Editing a Minibinder Against RuvC

The target was the bacterial crossover junction endodeoxyribonuclease RuvC: MEKRILGLDPGLATLGFGVITCTQIANKVPETTVNMLDFGVIKTSADVEMGLRLCTLFDDLHTVMEEFQPDLVAIEKLFFYRMSSTILVAQARGVLILVLGQRRLPYVEFTPAQIKQALTGYGNADKLDVQEAVARELDLDEIPKPDDAADALAVALTASYQL

The starting design was a 77-residue minibinder: MPVRLEAEYPIPWDGDAIYIGYFRPSDGGTPTVRISRRDDPDGDPLAEIELYASPNADPAEVLRRAYRLALRLARRR

Predicted complex (target, then binder):
Amino acid sequence: MEKRILGLDPGLATLGFGVITCTQIANKVPETTVNMLDFGVIKTSADVEMGLRLCTLFDDLHTVMEEFQPDLVAIEKLFFYRMSSTILVAQARGVLILVLGQRRLPYVEFTPAQIKQALTGYGNADKLDVQEAVARELDLDEIPKPDDAADALAVALTASYQL
Amino acid sequence: MPVRLEAEYPIPWDGDAIYIGYFRPSDGGTPTVRISRRDDPDGDPLAEIELYASPNADPAEVLRRAYRLALRLARRR
């Protein structure tokens, strides 16, 4: 059985996305095989009026989801330790949840600690450890860039471990 | 790090708003494909979707995905 997972790292200036496939083969070790399909970012300019930025994000999220046709969406849970940027992230996340609602897509959320634990075995792992784990699990020659896209792949991988 | 635009393709649907660009970093980084939206042809993009080539993927495949995404965006306008 094959499932397609879309991982998302919400943000207004930059929203990361990563798409993986998970294939389960009964009685095979490992039972689940993951492959990367694509990864990237959606960017909006801070010079653009907020309403238009949100409309653009809305359109781009629908477009990405129409193209990749995910079975499950995985999102990093909002974490409030950088208050100056939290409002903008919340606005981007609001648009994302609206799109998911309109498309009736199931989604799961993970805290940063949950993602770190799933990928490295340590909830307090540093960023490089997580990024190296992403590259290793997806059999990539190098750590994906930019960081937002790599983080989105990490969220997708975390979801794949719960299938 | 500087990037070099190798090719840019306007999407004919709306005539002036959506462009696909293939970019290679000048110092050997991973090429990207950008789908850019502009109000001013001489200005910076209002918004972009960037797709990154998988290390093992054919660059033409990324361009085809970008073209499909651009067409979907054009239909939503």

All structures and binding outcomes described here were predicted computationally, not measured.

The site comprised a strand edge and an acidic helix. The binder's fourth strand formed backbone hydrogen bonds with target F39, V41, K43 and S45, while binder I49 and L51 rested against target F17. The binder's helix laid L69 and L73 on the target helix and paired its arginines with target D38, D59, E66 and E67. Each design was made from the current lead, initially the starting design.

1. P55Y replaced a binder loop proline that grazed target L140 and D141. Once this edit was made, the binder was predicted to hold the target more loosely. No reliable complex emerged; proline may have kept the loop in a shape that tyrosine could not maintain.

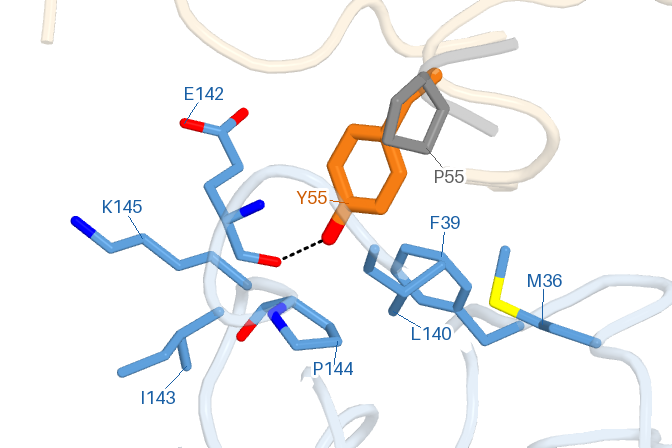
P55Y is shown near target L140, E142 and K145, with the old side chain gray, the new one orange and target residues blue. Throughout, dashed lines are the polar contacts of just the one model drawn; the discussion ignores those that don't recur across predictions.

2. L51T/L69S changed the strand leucine touching target F17 and the helix leucine touching target T63 and E67. With both edits engineered in, the target was expected to find the binder a far looser partner. Its placement became uncertain. Small polar side chains probably sacrificed hydrophobic packing, although the two effects could not be separated.

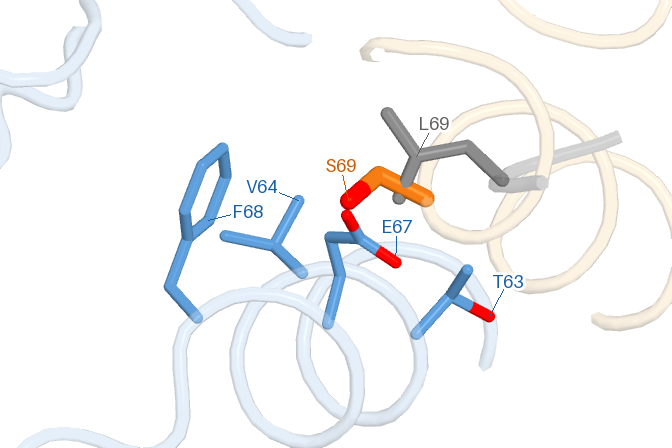
L69S is overlaid on the current lead's pose beside target T63, V64, E67 and F68.

3. S54T added a methyl group to a binder loop serine that lightly brushed target M36. Predicted engagement of the target waned sharply. No dependable pose was found, and so faint a contact did not explain the loss. Threonine's branching may have strained the loop.

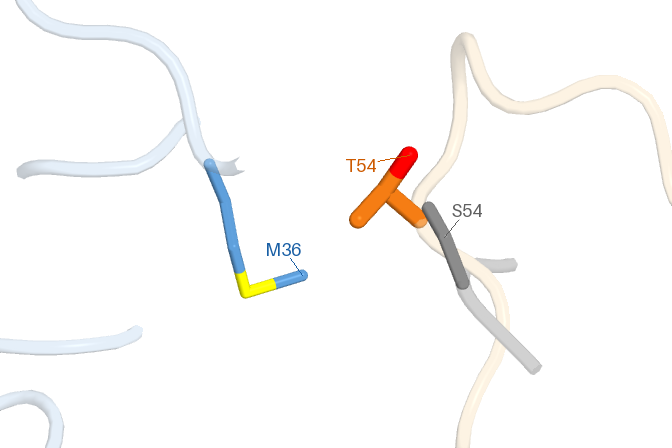
S54T is shown beside target M36.

4. E48M/L69Y altered a strand glutamate whose backbone bonded to target K43, along with the leucine against target T63 and E67. The change hurt predicted binding. The modelled complex was unreliable; the tyrosine ring may have crowded the target helix, or the glutamate's charge may have been missed.

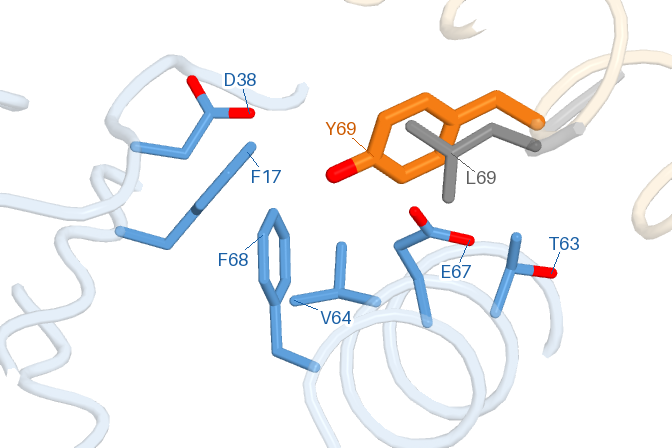
L69Y is shown with target F17, T63, V64, E67 and F68.

5. P45N/L69R exchanged a loop proline that skimmed target S45, and again the leucine against target T63 and E67. Once these edits were in place, modelled binding was much looser. No clear pose remained. Arginine might have paired with target E67, but burying its charge, or freeing the loop of its proline, plausibly cost more.

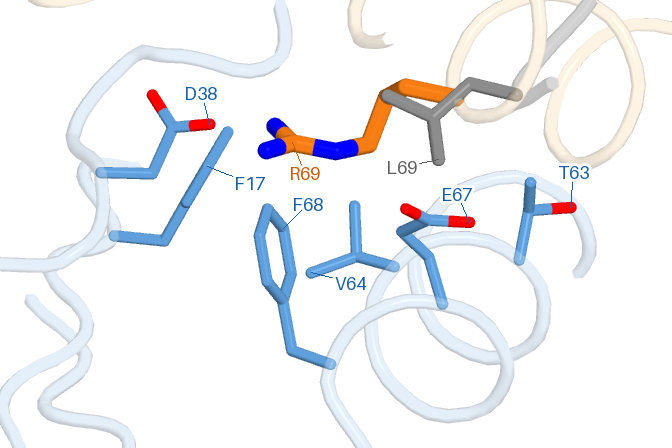
L69R is overlaid on the current lead's pose near target D38, T63, V64 and E67.

6. I20V/I49V shortened two binder isoleucines: I20, on the second strand without lasting target contact, and I49, which lay against target F17 and D60. With this pair introduced, the target was predicted to find a far looser partner. The binder could not be placed with confidence. Trimming either side chain could have left a cavity, in the binder or at the interface.

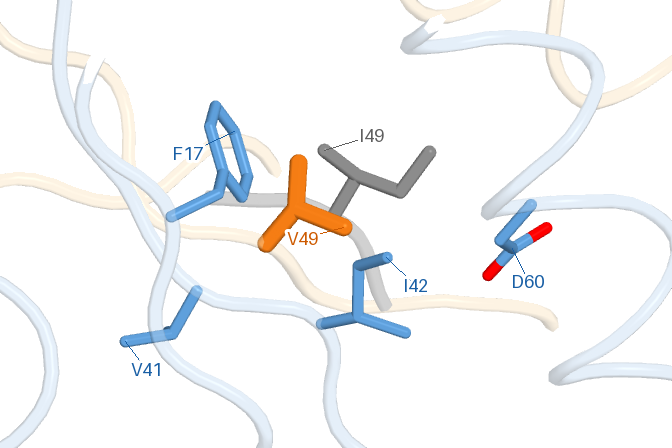
I49V is superimposed on the current lead's pose among target F17, V41, I42 and D60.

7. L73K replaced the helix leucine that rested on target D60 and T63. Computed engagement fell steeply, leaving no trustworthy pose. Although lysine complemented the nearby acids in charge, this position apparently depended more on nonpolar packing.

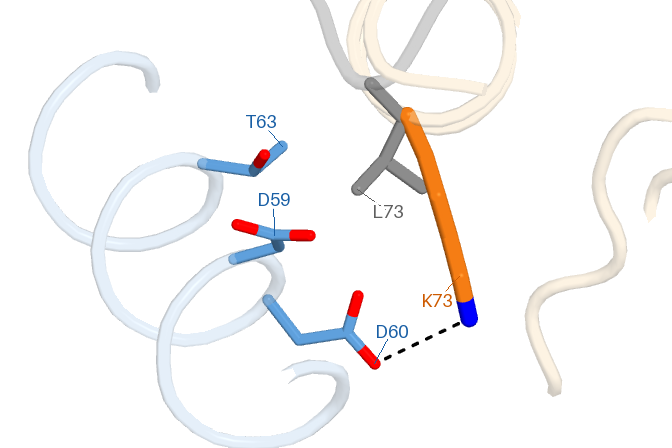
L73K is shown with target D59, D60 and T63.

8. L73E/R76D changed that same leucine and binder R76, which touched target H62 and formed salt bridges with target D59 and E66. The change badly hurt predicted binding. The complex was poorly defined, probably because the new carboxylates faced an already acidic helix.

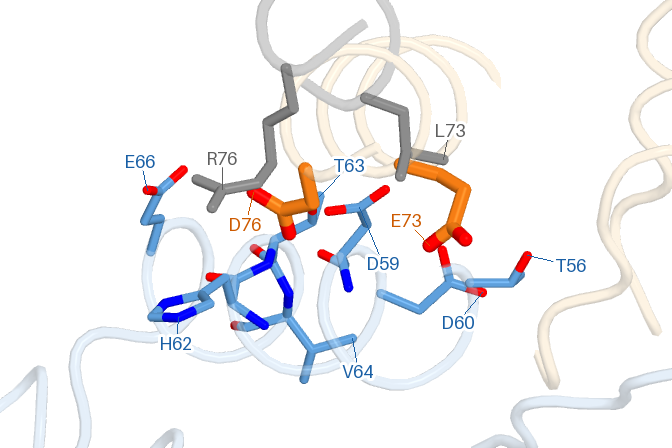
L73E/R76D is overlaid on the current lead's pose near target D59, D60, H62, T63 and E66.

9. I20V/D44R edited the binder's second strand and a loop, at positions without persistent target contacts. Once this variant was adopted, the binder was predicted to bind far more tightly, and it became the current lead. Neither new residue made a steady contact, and binder T30 lost its hydrogen bond to target E142, so contacts did not explain the gain. Exchanging an acid for a base may have suited the acidic site, but neither edit was tried alone.

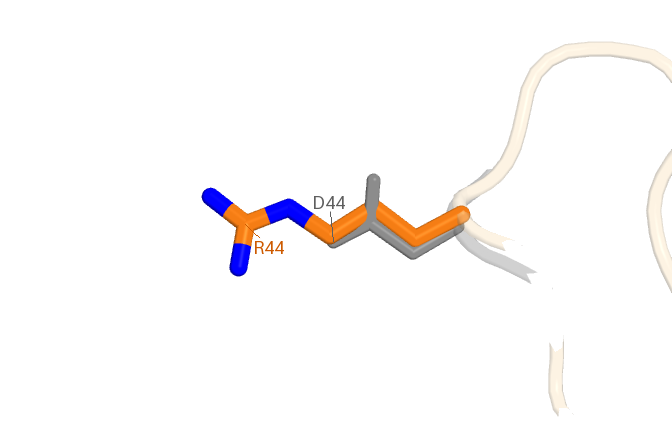
D44R is shown with no target residue close enough to draw.

10. L51Y enlarged the strand leucine lying on target F17. With tyrosine engineered in, the target was expected to find the binder a looser partner. Y51 still met target F17, but binder E50 lost its packing against target V41 and K43, as did binder Y52 against target G40. The larger ring probably displaced its neighbours along the strand.

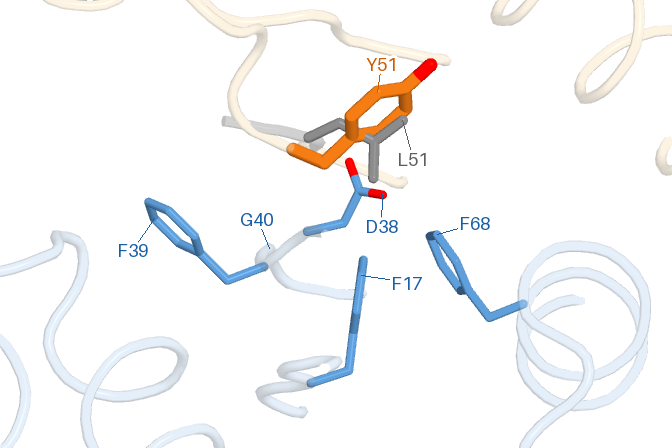
L51Y is shown among target F17, D38, F39, G40 and F68.

11. E48N/R76Y replaced the glutamate bonded through its backbone to target K43 and the arginine bridging target D59 and E66. Modelled engagement waned greatly, and no convincing pose was obtained. Tyrosine could not supply those salt bridges, and asparagine generally favors strands less, so either edit could have contributed.

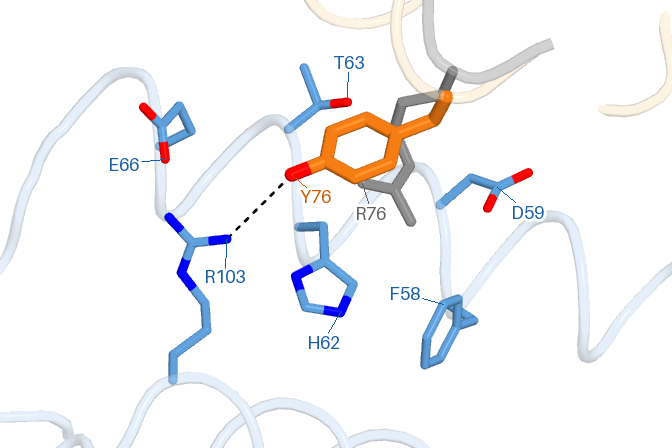
R76Y is shown near target D59, H62, T63 and E66.

12. A47L/L51I changed two fourth-strand residues: an alanine in glancing contact with target K43, T44 and T56, and the leucine on target F17. The change severely hurt computed binding. L47 now lay against target K43, while I51 met target D38 instead of F17. Binder L46 lost its backbone bond to target S45 and its packing on target V48. Target D60 lost its salt bridge with binder R37 and sat close to the like-charged binder E48, suggesting that the strand had shifted unfavorably.

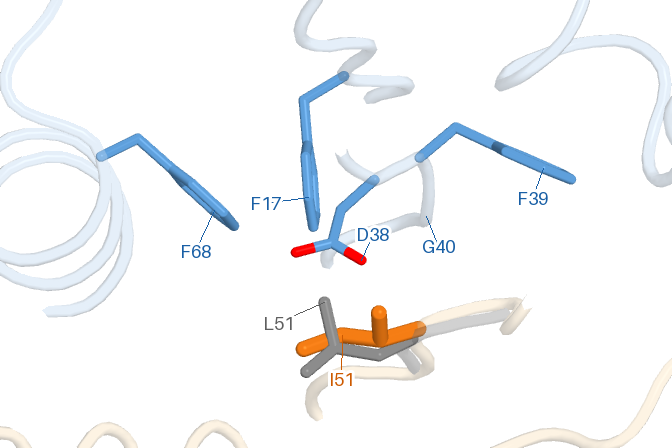
L51I is shown with target F17, D38, F39, G40 and F68.

13. R65D reversed the charge of a helix arginine that, in the current lead, touched target F68 and formed salt bridges with target D38 and E67. Once aspartate was installed, the binder was predicted to bind much more loosely. Its position was unresolved, consistent with attraction giving way to repulsion.

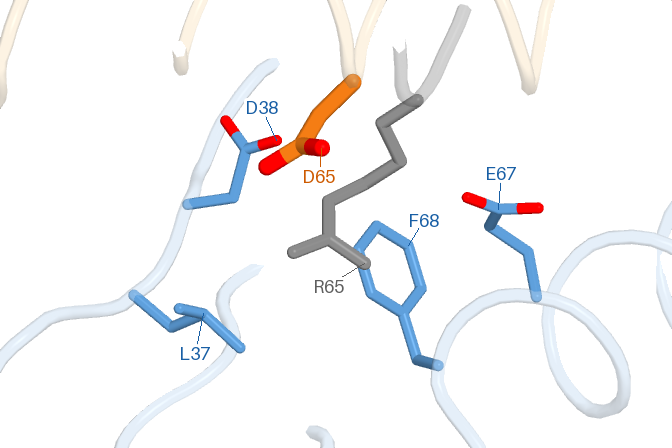
R65D is shown beside target L37, D38, E67 and F68.

14. E48R reversed the charge of the strand residue whose backbone bonded to target K43. With this edit built in, the target was expected to find a much looser partner. No reliable pose was available to explain why. Backbone bonding does not require glutamate, so repulsion from target K43 or disturbed charge pairing within the binder was a possible cause.

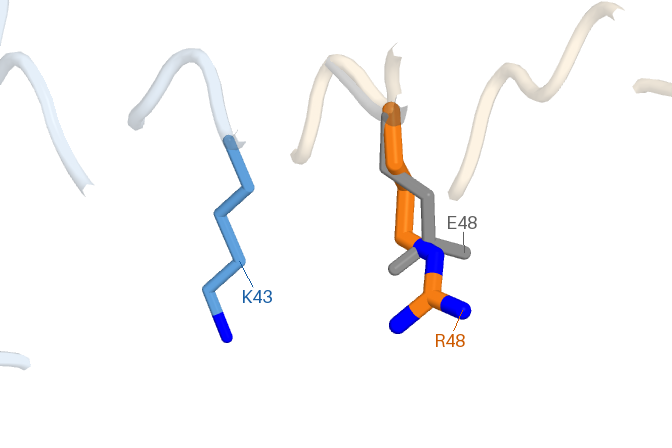
E48R is shown beside target K43.

15. R65Y put an aromatic ring in place of the arginine contacting target D38, E67 and F68. Predicted engagement dropped markedly, and the pose was uncertain. Since a neutral replacement fared badly, as the acidic one had, the positive charge itself probably mattered.

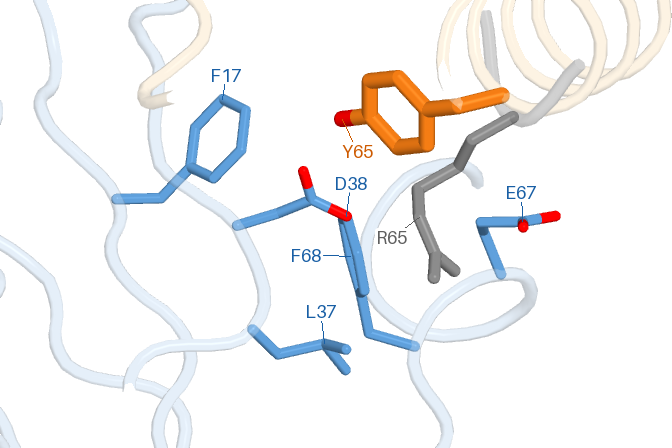
R65Y is superimposed on the current lead's pose near target F17, D38, E67 and F68.

16. G21R gave a side chain to a second-strand glycine with no sustained target contact. The change helped predicted binding, and this design became the current lead. R21 made no steady contact either, although binder L46 gained packing against target S45. Arginine may have stabilized the sheet or added long-range attraction to the acidic site.

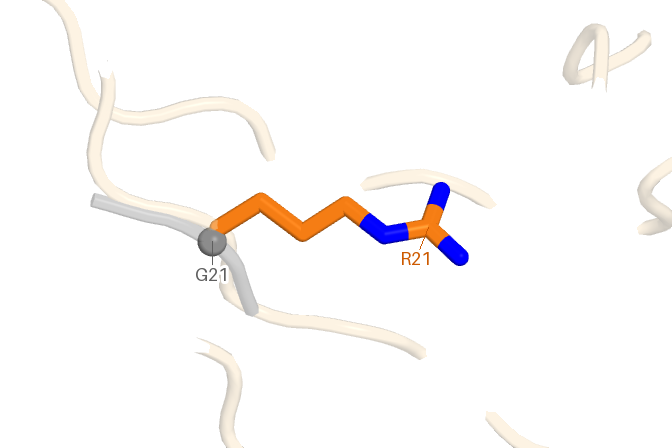
G21R is shown with no target residue near enough to include.

17. I49Y replaced the strand isoleucine seated against target F17 and D60. Once tyrosine was introduced, the binder was computed to bind far more loosely. No secure pose was found; the bulky ring probably did not fit the space that isoleucine had filled.

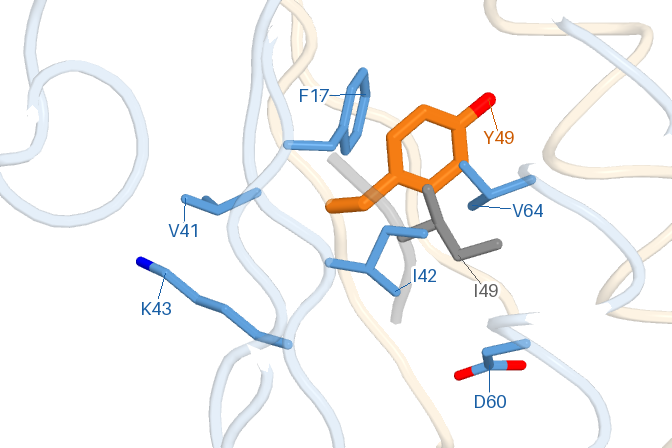
I49Y is shown among target F17, V41, I42, D60 and V64.

The best design was therefore design 16, carrying I20V/G21R/D44R: MPVRLEAEYPIPWDGDAIYVRYFRPSDGGTPTVRISRRDDPDGRPLAEIELYASPNADPAEVLRRAYRLALRLARRR

It was predicted to bind far more tightly than the starting design, with a confidently modelled interface. In this final model, binder R44 formed a salt bridge with target D47, a contact not evident when the edit first appeared, and binder T30 again hydrogen-bonded to target E142.

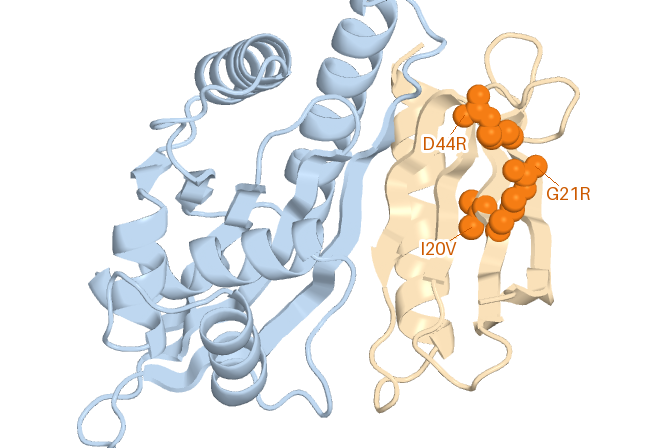
The final complex is shown with the target pale blue, the binder pale orange and the side chains of I20V/G21R/D44R as orange spheres.

The predictions favored a binder that paired its strand, through L46, E48, E50 and Y52, with the target backbone from F39 to S45. They favored aliphatic side chains of the original shape at binder I49 and L51 against target F17, and leucines at binder 69 and 73 against the target helix, although L69 was only changed alongside other residues. Binder R65, R68, R72 and R76 supplied positive charge to match target D38, D59, E66 and E67. Gains accompanied arginines added outside this core, but positive charge was not welcome everywhere, as L73K and E48R showed. The predictions also argued against tyrosines at the packed positions, acids facing the target's acidic patch, and changes to the binder loop at S54 and P55.